Variants of a minibinder against archaeal elongation factor 1-beta

The binder covered a stretch of β-sheet on elongation factor 1-beta from Nanoarchaeota. This surface ran from a pair of lysines on a neighbouring helix, across several hydrophobic side chains on the sheet, to the target's C-terminal strand.

Target sequence: MGRYVVITLKISPNDVDVDLEKVNEKVKEIIKNFGGQYLSHEIQPIAFGLNSLNVKFLYPDQEFNEEELLNQINSIEGVSSSEVISVSLAQL

Starting binder, 90 residues: SNYELTEEEVFEIGKKKLREYVEENGLDPGELKDFKIKELNKEPLSTVYEVTALGRGFEITAFVIAEDKGDHAEATIQIELSEDFLRRVQ

The two are predicted to dock like this:
């Protein structure tokens, strides 16, 4: 029986005009290739018309290369930064 | 192939799992209220749902990944262990 974690990413665009739904589609593919199970996303207001893209995914409860994941996400056009903001244990 | 679980079927699976999980952790499943389901992400053969309920001092969430495997339906359920829930079961 494998244990999993729910990981929440906060992804910040470099401009108010960035299409965060398109960014999400690329993030979804990166997560799948990384071995995660995409769950959901939210577009949340930060300030002054700027939004963040918050993404949740499941990942096995094992060592994972966070730096590699965030580097791939940061390479998406229009992304200024990304960070893991939450890790929750998931159980069957 | 047409082995997709309906939202109603997923809802019943999720509710049952949430009740079982709180009971296994020493809480009364009868205290769970306001069960809700939300479709989070849909792909051709895989749909992710969120089934939630409110307990006394916590919200509990089950992610249900419903897959059409071509010759049967599968549901994978993962319960998120929130800080509020963990505090309640300690």
């Amino acid at each position: 029986m494998g244990r999993y974690v729910v990981i929440t990413l906060k992804i910040s665009p470099n401009d108010v005009d960035v299409d965060l739904e398109k960014v999400n589609e690329k993030v979804k593919e990166i997560i799948k290739n990384f071995g995660g199970q995409y769950l959901s996303h939210e577009i949340q207001p930060i300030a002054f018309g700027l939004n963040s893209l918050n993404v949740k995914f499941l990942y096995p409860d094992q060592e994972f290369n966070e730096e590699e994941l965030l580097n791939q996400i940061n390479s998406i056009e229009g992304v200024s930064s990304s960070e893991v903001i939450s890790v929750s244990l998931a159980q069957l | 192939s047409n082995y997709e679980l309906t939202e109603e079927e997923v809802f019943e699976i999720g509710k049952k799992k949430l009740r079982e999980y709180v009971e296994e952790n020493g809480l009364d499943p009868g205290e769970l209220k306001d069960f809700k389901i939300k479709e989070l992400n849909k792909e051709p053969l895989s749909t992710v749902y969120e089934v939630t309920a409110l307990g006394r001092g916590f919200e509990i969430t089950a992610f249900v990944i419903a897959e059409d495997k071509g010759d049967h339906a599968e549901a994978t359920i993962q319960i998120e262990l929130s800080e509020d829930f963990l505090r309640r079961v300690q």

All structures and effects on binding described here were computed by a structure prediction model, and none was measured at the bench. Each round changed the current lead, meaning the best binder so far, beginning with the starting design.

1. The first round changed tyrosine 21 to histidine, asparagine 41 to leucine and leucine 81 to phenylalanine. Tyr21 had grazed the target's Gln91, and Asn41 had hydrogen-bonded to target Lys28 while resting on Tyr38. Leu81 had lain against target Leu89 and Gln91, pairing its backbone with the former. The combination was predicted to be strongly deleterious. The binder could no longer be placed reliably, and the loss could not be assigned to any one change.

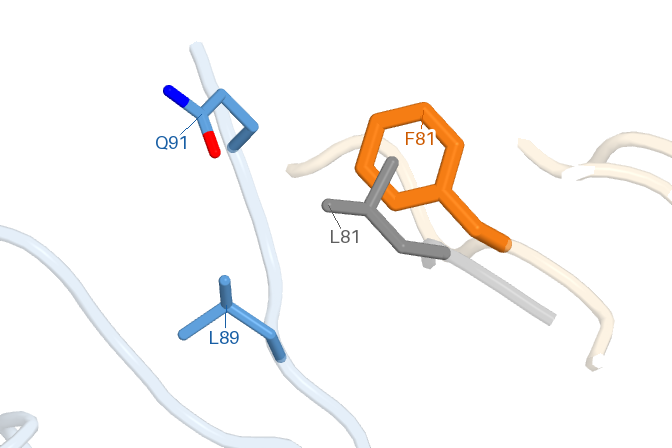
Leucine 81 to phenylalanine beside target Leu89 and Gln91, with the variant laid onto the earlier pose, the old side chain gray, the new one orange and target residues blue. The close-ups each come from a single predicted structure, whose polar contacts are dashed; a bond that most other predictions lack is treated as absent in the text.

2. Next came leucine 40 to phenylalanine, isoleucine 79 to methionine and glutamate 80 to glutamine. Leu40 had touched target Ser40, Ile79 had shared a backbone hydrogen bond with target Gln91, and Glu80 had sat against target Val6 and Ser88, hydrogen-bonding to the serine. These changes were expected to hurt badly. No trustworthy complex emerged from which to read new contacts, and the starting design remained the current lead.

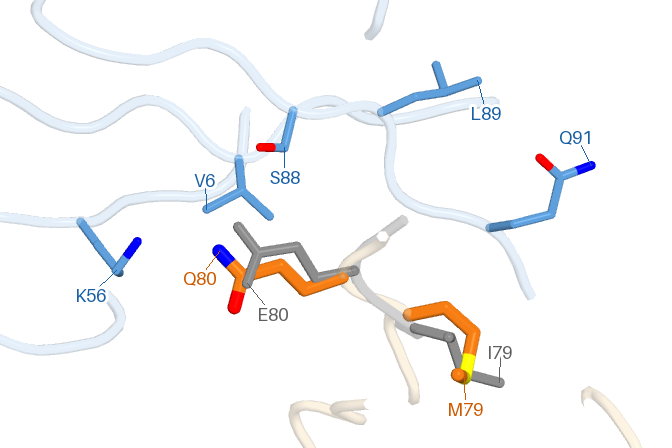
Glutamate 80 to glutamine and isoleucine 79 to methionine, overlaid on the earlier pose, with target Val6, Lys56, Ser88, Leu89 and Gln91.

3. Isoleucine 77 to valine was tried alone. Ile77, on the binder's fourth strand, had only brushed target Gln91 and Leu92. The change was predicted to be beneficial, and the variant became the current lead. Valine, one carbon smaller and similarly suited to a strand, made the same marginal contacts, so the interface offered no clear explanation.

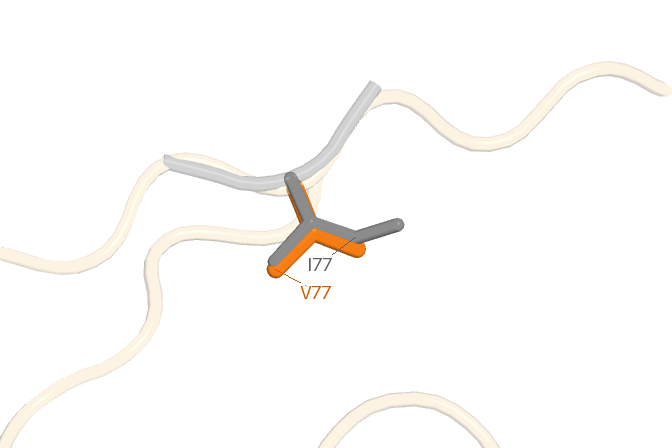
Isoleucine 77 to valine, with no target residue near enough to be drawn.

4. This round paired leucine 40 to tyrosine with glutamate 80 to aspartate. In the current lead, Leu40 on the first strand touched target Leu39 and Ser40, while Glu80 on the fourth met target Val6 and Ser88. The pair was predicted to be highly deleterious and was dropped. The binding mode became uncertain. Aspartate may have been too short to reach the target's Ser88 hydroxyl, or tyrosine too bulky for its site, but the two effects were not separated.

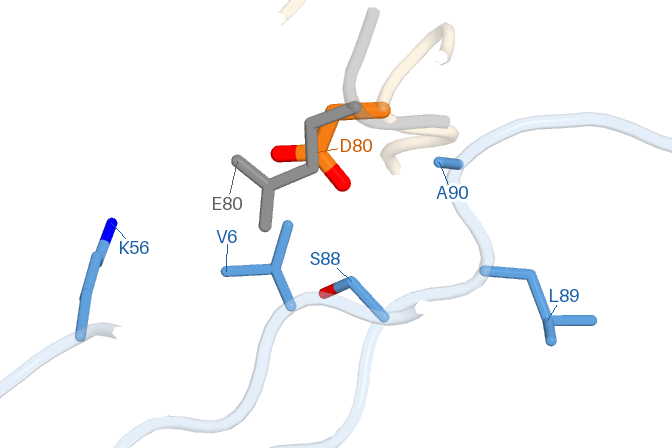
Glutamate 80 to aspartate among target Val6, Lys56, Ser88, Leu89 and Ala90.

5. Two neighbours changed together, glutamate 80 to threonine and leucine 81 to glutamate. Glu80 had supplied the hydrogen bond to target Ser88, and Leu81, in the following loop, had leaned on target Leu89 and Gln91. The changes were expected to hurt severely, leaving the current lead in place. There was no dependable pose to inspect. A short, branched threonine might not have reproduced the reach of Glu80, although this round did not isolate it.

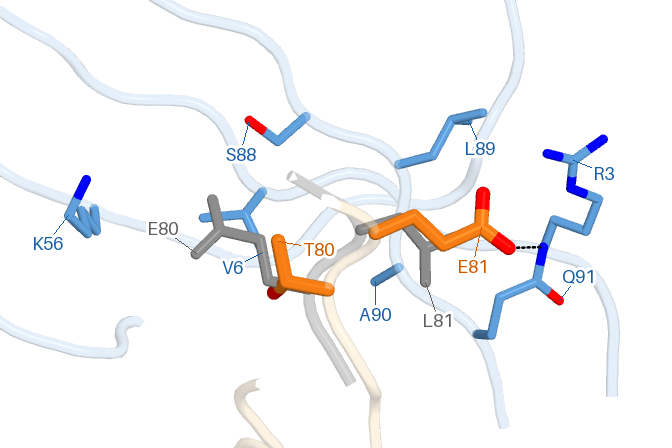
Glutamate 80 to threonine and leucine 81 to glutamate, with target residues including Val6, Ser88, Leu89 and Gln91.

6. The same positions took larger or greasier side chains, glutamate 80 to methionine and leucine 81 to tyrosine. Between them, the old residues had covered target Val6, Ser88, Leu89 and Gln91. A strongly deleterious effect was predicted, and neither change was kept. The variant found no convincing position on the target. Methionine has length but no carboxylate, so a lost polar contact was one possible cause, and the bulk of tyrosine another.

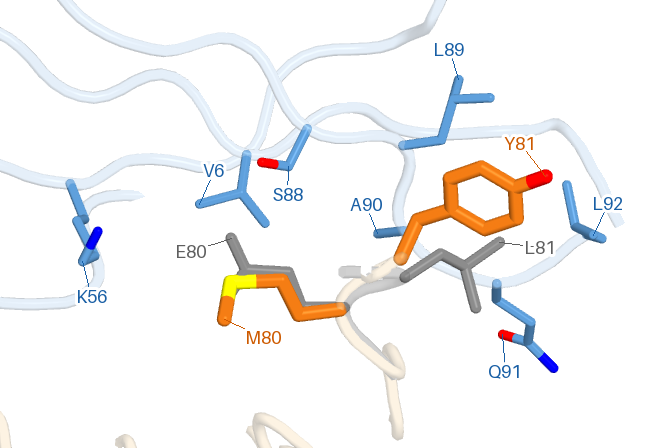
Glutamate 80 to methionine and leucine 81 to tyrosine near target Val6, Lys56 and Ser88 through Leu92.

7. Lysine 17 to arginine was combined with asparagine 41 to aspartate. Lys17, on the binder's first helix, had made no persistent contact, whereas Asn41 had engaged target Lys28 and Tyr38. This pair was expected to help, and both changes entered the current lead. Asp41 stayed on target Tyr38 and turned the hydrogen bond to Lys28 into a salt bridge. Arg17 hydrogen-bonded to the backbone of target Leu92, a residue that the binder's Gln78 now contacted as well. Charge pairing at one end of the site and arginine's longer reach at the other could each have contributed.

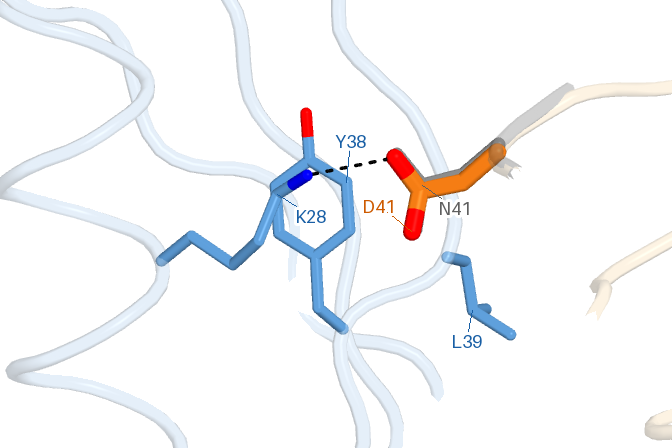
Asparagine 41 to aspartate beside target Lys28, Tyr38 and Leu39.

8. On the binder's third strand, the only change was phenylalanine 63 to isoleucine. The ring had spanned target Val6 and Leu39. Replacing it was predicted to be very deleterious, so Phe63 stayed. Ile63 touched target Leu39 but not Val6, and a new hydrogen bond from the binder's Tyr21 to target Gln91 did not compensate. Hydrophobicity alone appeared insufficient, probably because it took a broad ring to cover both target residues.

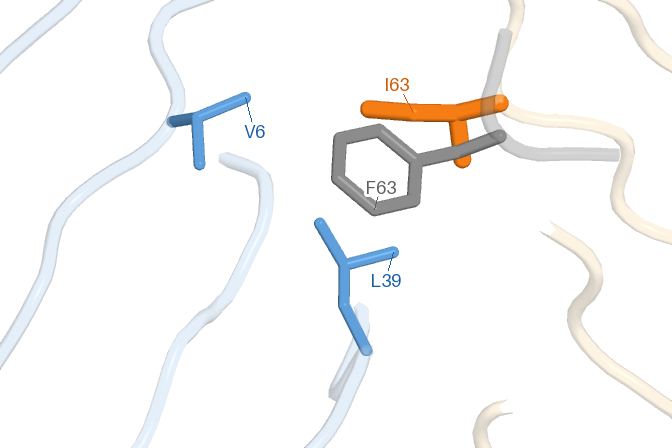
Phenylalanine 63 to isoleucine with target Val6 and Leu39.

9. Isoleucine 79 to leucine came with glutamate 80 to lysine. Ile79 had paired its backbone with target Gln91, next to the contacts of Glu80 with target Val6 and Ser88. Together they were expected to hurt greatly, and the variant was set aside. Its placement was too uncertain to define contacts. Reversing the charge at position 80, near the target's Lys56, was a plausible cause, though leucine also favors strands less than isoleucine does.

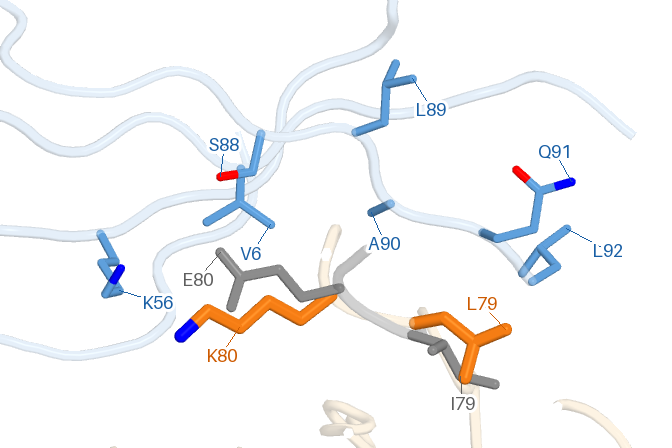
Glutamate 80 to lysine and isoleucine 79 to leucine, superposed on the earlier pose, with target Val6, Lys56 and Ser88 through Leu92.

10. Isoleucine 79 to asparagine was made by itself, at a residue whose contact with target Gln91 ran through the backbone. It was predicted to be deleterious and was not retained. Asn79 preserved that hydrogen bond and even added another to the backbone of target Gln91, so the contacts did not account for the result. Asparagine is a poorer strand former and may have made the binder's pairing strand less stable.

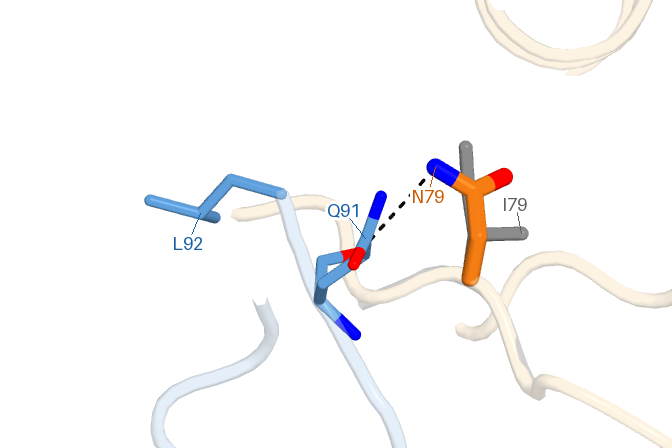
Isoleucine 79 to asparagine next to target Gln91 and Leu92.

11. This round brought glutamate 43 to aspartate, glutamine 78 to leucine and leucine 81 to glutamate. Glu43 had formed a salt bridge with target Lys32, Gln78 had lain on target Tyr4, Leu58 and Leu92, and Leu81 had touched target Leu89 and Gln91. Predicted to be beneficial, the set became the current lead. Asp43 paired with target Lys28 instead, and Leu78 kept the glutamine's partners while adding target Gln91. Glu81 lost its contact with that residue but retained its backbone bond and packing with target Leu89. A nonpolar side chain at 78 probably suited its hydrophobic surroundings, although no change was isolated. The tolerance of Glu81 here also cast suspicion on Thr80 in round 5.

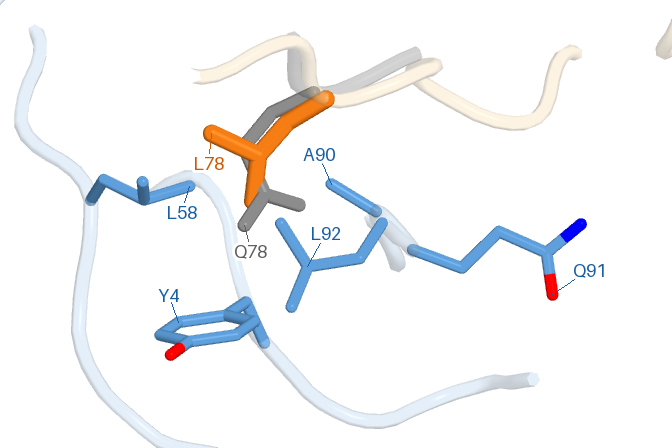
Glutamine 78 to leucine among target Tyr4, Leu58, Ala90, Gln91 and Leu92.

12. Glutamate 80 to lysine was then tried with glutamate 81 to methionine. Glu80 had still held target Val6 and Ser88, and Glu81 had lain along target Leu89. The pair was expected to hurt, and both glutamates remained. Met81 kept the Leu89 contacts and added target Ala90, but Lys80 merely skimmed target Ser88, Leu89 and Ala90. Losing the hydrogen bond and the Val6 contact probably outweighed anything the methionine offered.

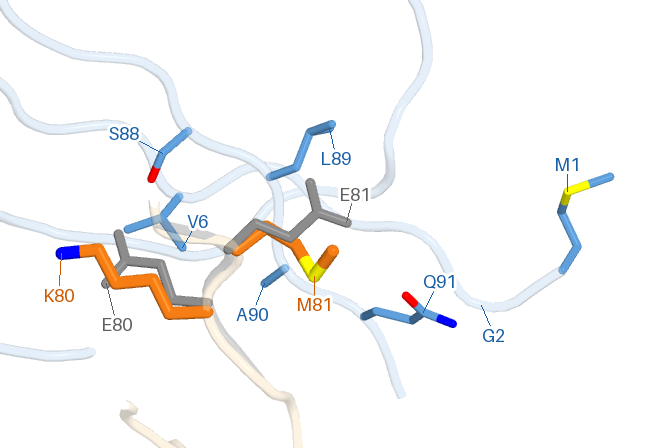
Glutamate 80 to lysine and glutamate 81 to methionine, with target residues including Val6, Ser88, Leu89 and Ala90.

13. Aspartate 43 to glutamate, a return to the starting residue, accompanied leucine 78 to phenylalanine. Asp43 had paired with target Lys28, and Leu78 had contacted target Tyr4, Leu58, Gln91 and Leu92. These changes were expected to help and were carried into the current lead. Glu43 bridged to both target lysines, Lys28 and Lys32, while Phe78 rested on target Tyr4, Leu58 and Leu92. Elsewhere in the binder, Leu40 regained target Leu39 and Phe63 regained target Val6, though Arg17 lost its hydrogen bond. The longer acid, the broader ring or both may have seated the binder better.

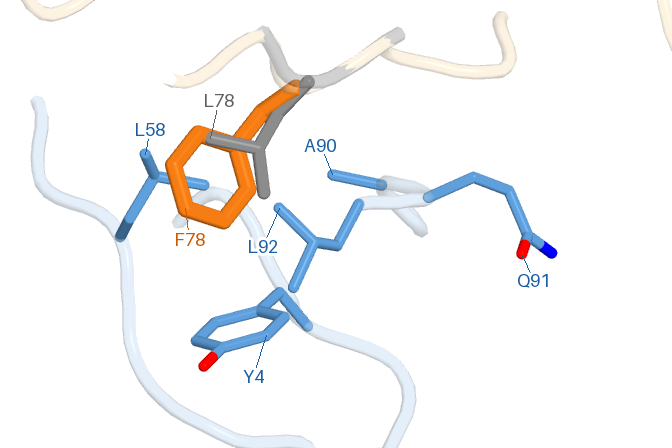
Leucine 78 to phenylalanine among target Tyr4, Leu58, Ala90, Gln91 and Leu92.

14. The first strand received leucine 40 to isoleucine and aspartate 41 to lysine. Leu40 had covered target Leu39 and Ser40, and Asp41 had made its salt bridge to target Lys28. The result was predicted to be severely deleterious, and the current lead stood. No reliable arrangement of the two chains remained. Repulsion between the new lysine and target Lys28 seemed the likeliest reason, though the altered branching at position 40 could also have mattered.

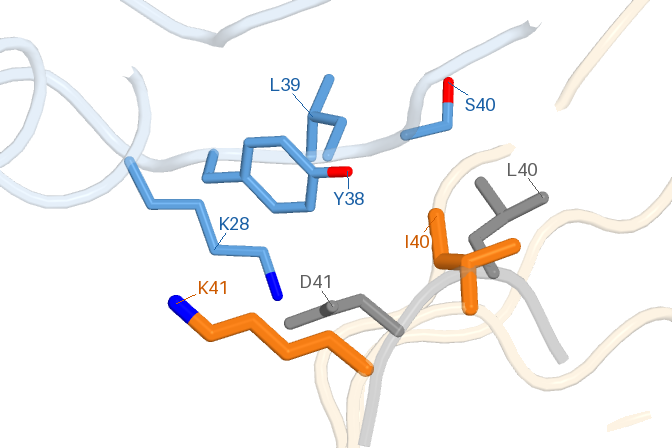
Leucine 40 to isoleucine and aspartate 41 to lysine with target Lys28, Tyr38, Leu39 and Ser40.

15. On the fourth strand, phenylalanine 78 to isoleucine went with glutamate 80 to leucine. Phe78 had reached target Tyr4, Leu58 and Leu92, and Glu80 had met target Val6 and Ser88. The combination was predicted to be deleterious and went no further. Ile78 lost target Tyr4, and Leu80 kept only target Val6. The binder's Glu81 picked up packing against target Leu89, while its Leu40 slipped off target Leu39. Smaller coverage at 78 and a side chain unable to hydrogen-bond at 80 were both reasonable explanations.

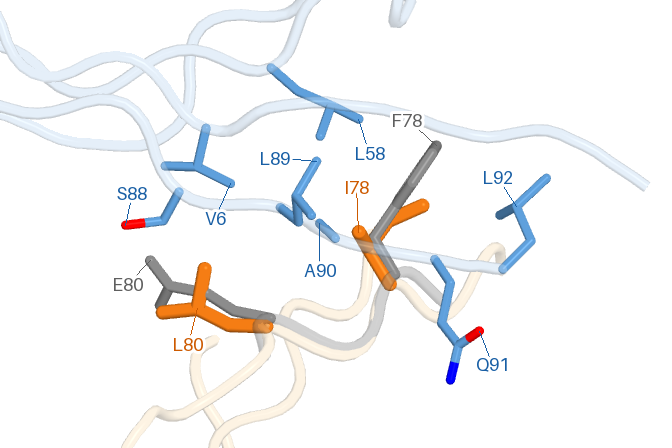
Phenylalanine 78 to isoleucine and glutamate 80 to leucine, with target residues including Val6, Leu58, Ser88 and Leu92.

16. Phenylalanine 63 to arginine replaced the ring that lay over target Val6 and Leu39. This was expected to hurt a great deal, and the phenylalanine was kept. Arg63 contacted only target Leu39, which the binder's Leu40 no longer touched. As with isoleucine, the contact with target Val6 was gone, and placing a charge on a nonpolar patch may have carried its own cost.

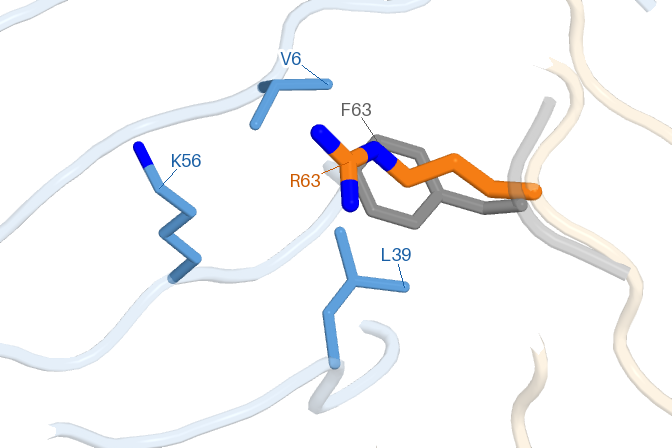
Phenylalanine 63 to arginine near target Val6, Leu39 and Lys56.

17. Aspartate 41 to leucine was tested alone. Asp41 had rested on target Tyr38 while pairing with Lys28. The change was predicted to be strongly deleterious and was discarded. Leu41 held on to the tyrosine but could not form the salt bridge, and the binder's Glu43 also lost its link to target Lys28. A polar partner for that lysine therefore seemed to be the main role of position 41, consistent with rounds 1, 7 and 14.

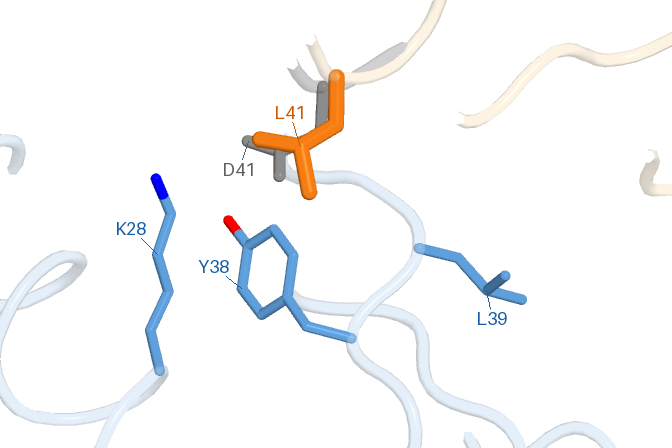
Aspartate 41 to leucine beside target Lys28, Tyr38 and Leu39.

The best design overall came from round 13. It carried lysine 17 to arginine, asparagine 41 to aspartate, isoleucine 77 to valine, glutamine 78 to phenylalanine and leucine 81 to glutamate. Together these were predicted to be highly beneficial relative to the start, and the interface was modelled with confidence.

Final binder: SNYELTEEEVFEIGKKRLREYVEENGLDPGELKDFKIKELDKEPLSTVYEVTALGRGFEITAFVIAEDKGDHAEATVFIEESEDFLRRVQ

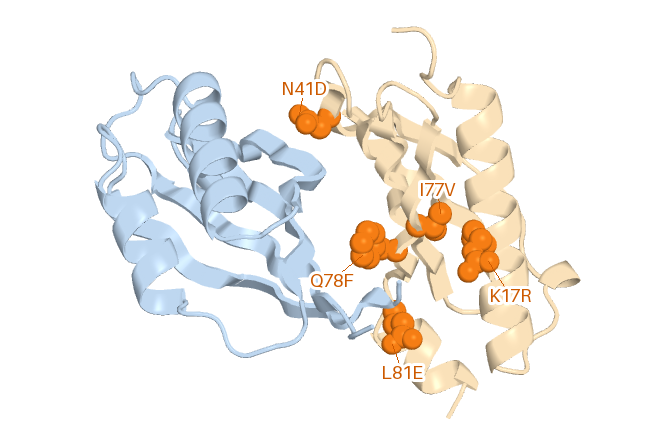
The whole final complex, with the target pale blue, the binder pale orange and side chains that differ from the start shown as orange spheres.

Against this target, the predictions favored a hydrophobic centre held between polar anchors. The centre preferred aromatic rings, with binder Phe63 over target Val6 and Leu39 and, on less direct evidence, binder Phe78 over target Tyr4, Leu58 and Leu92. The binder's aliphatic Leu40, Val48 and Ile65 completed the cover of the target strand from Gln37 to Ser40. On one flank, acids at binder positions 41 and 43 complemented target Lys28 and Lys32. On the other, the backbones of binder residues 79 and 81 paired with target Gln91 and Leu89, with strand-forming isoleucine favored at 79 and either leucine or glutamate accepted at 81. Between them, Glu80 both touched target Val6 and hydrogen-bonded to Ser88, and every variant that replaced it fared worse, though always alongside other changes. The predictions argued against removing the ring at 63, putting a nonpolar or positive residue at 41, giving up the glutamate at 80, or trading isoleucine for asparagine at 79 to gain a hydrogen bond.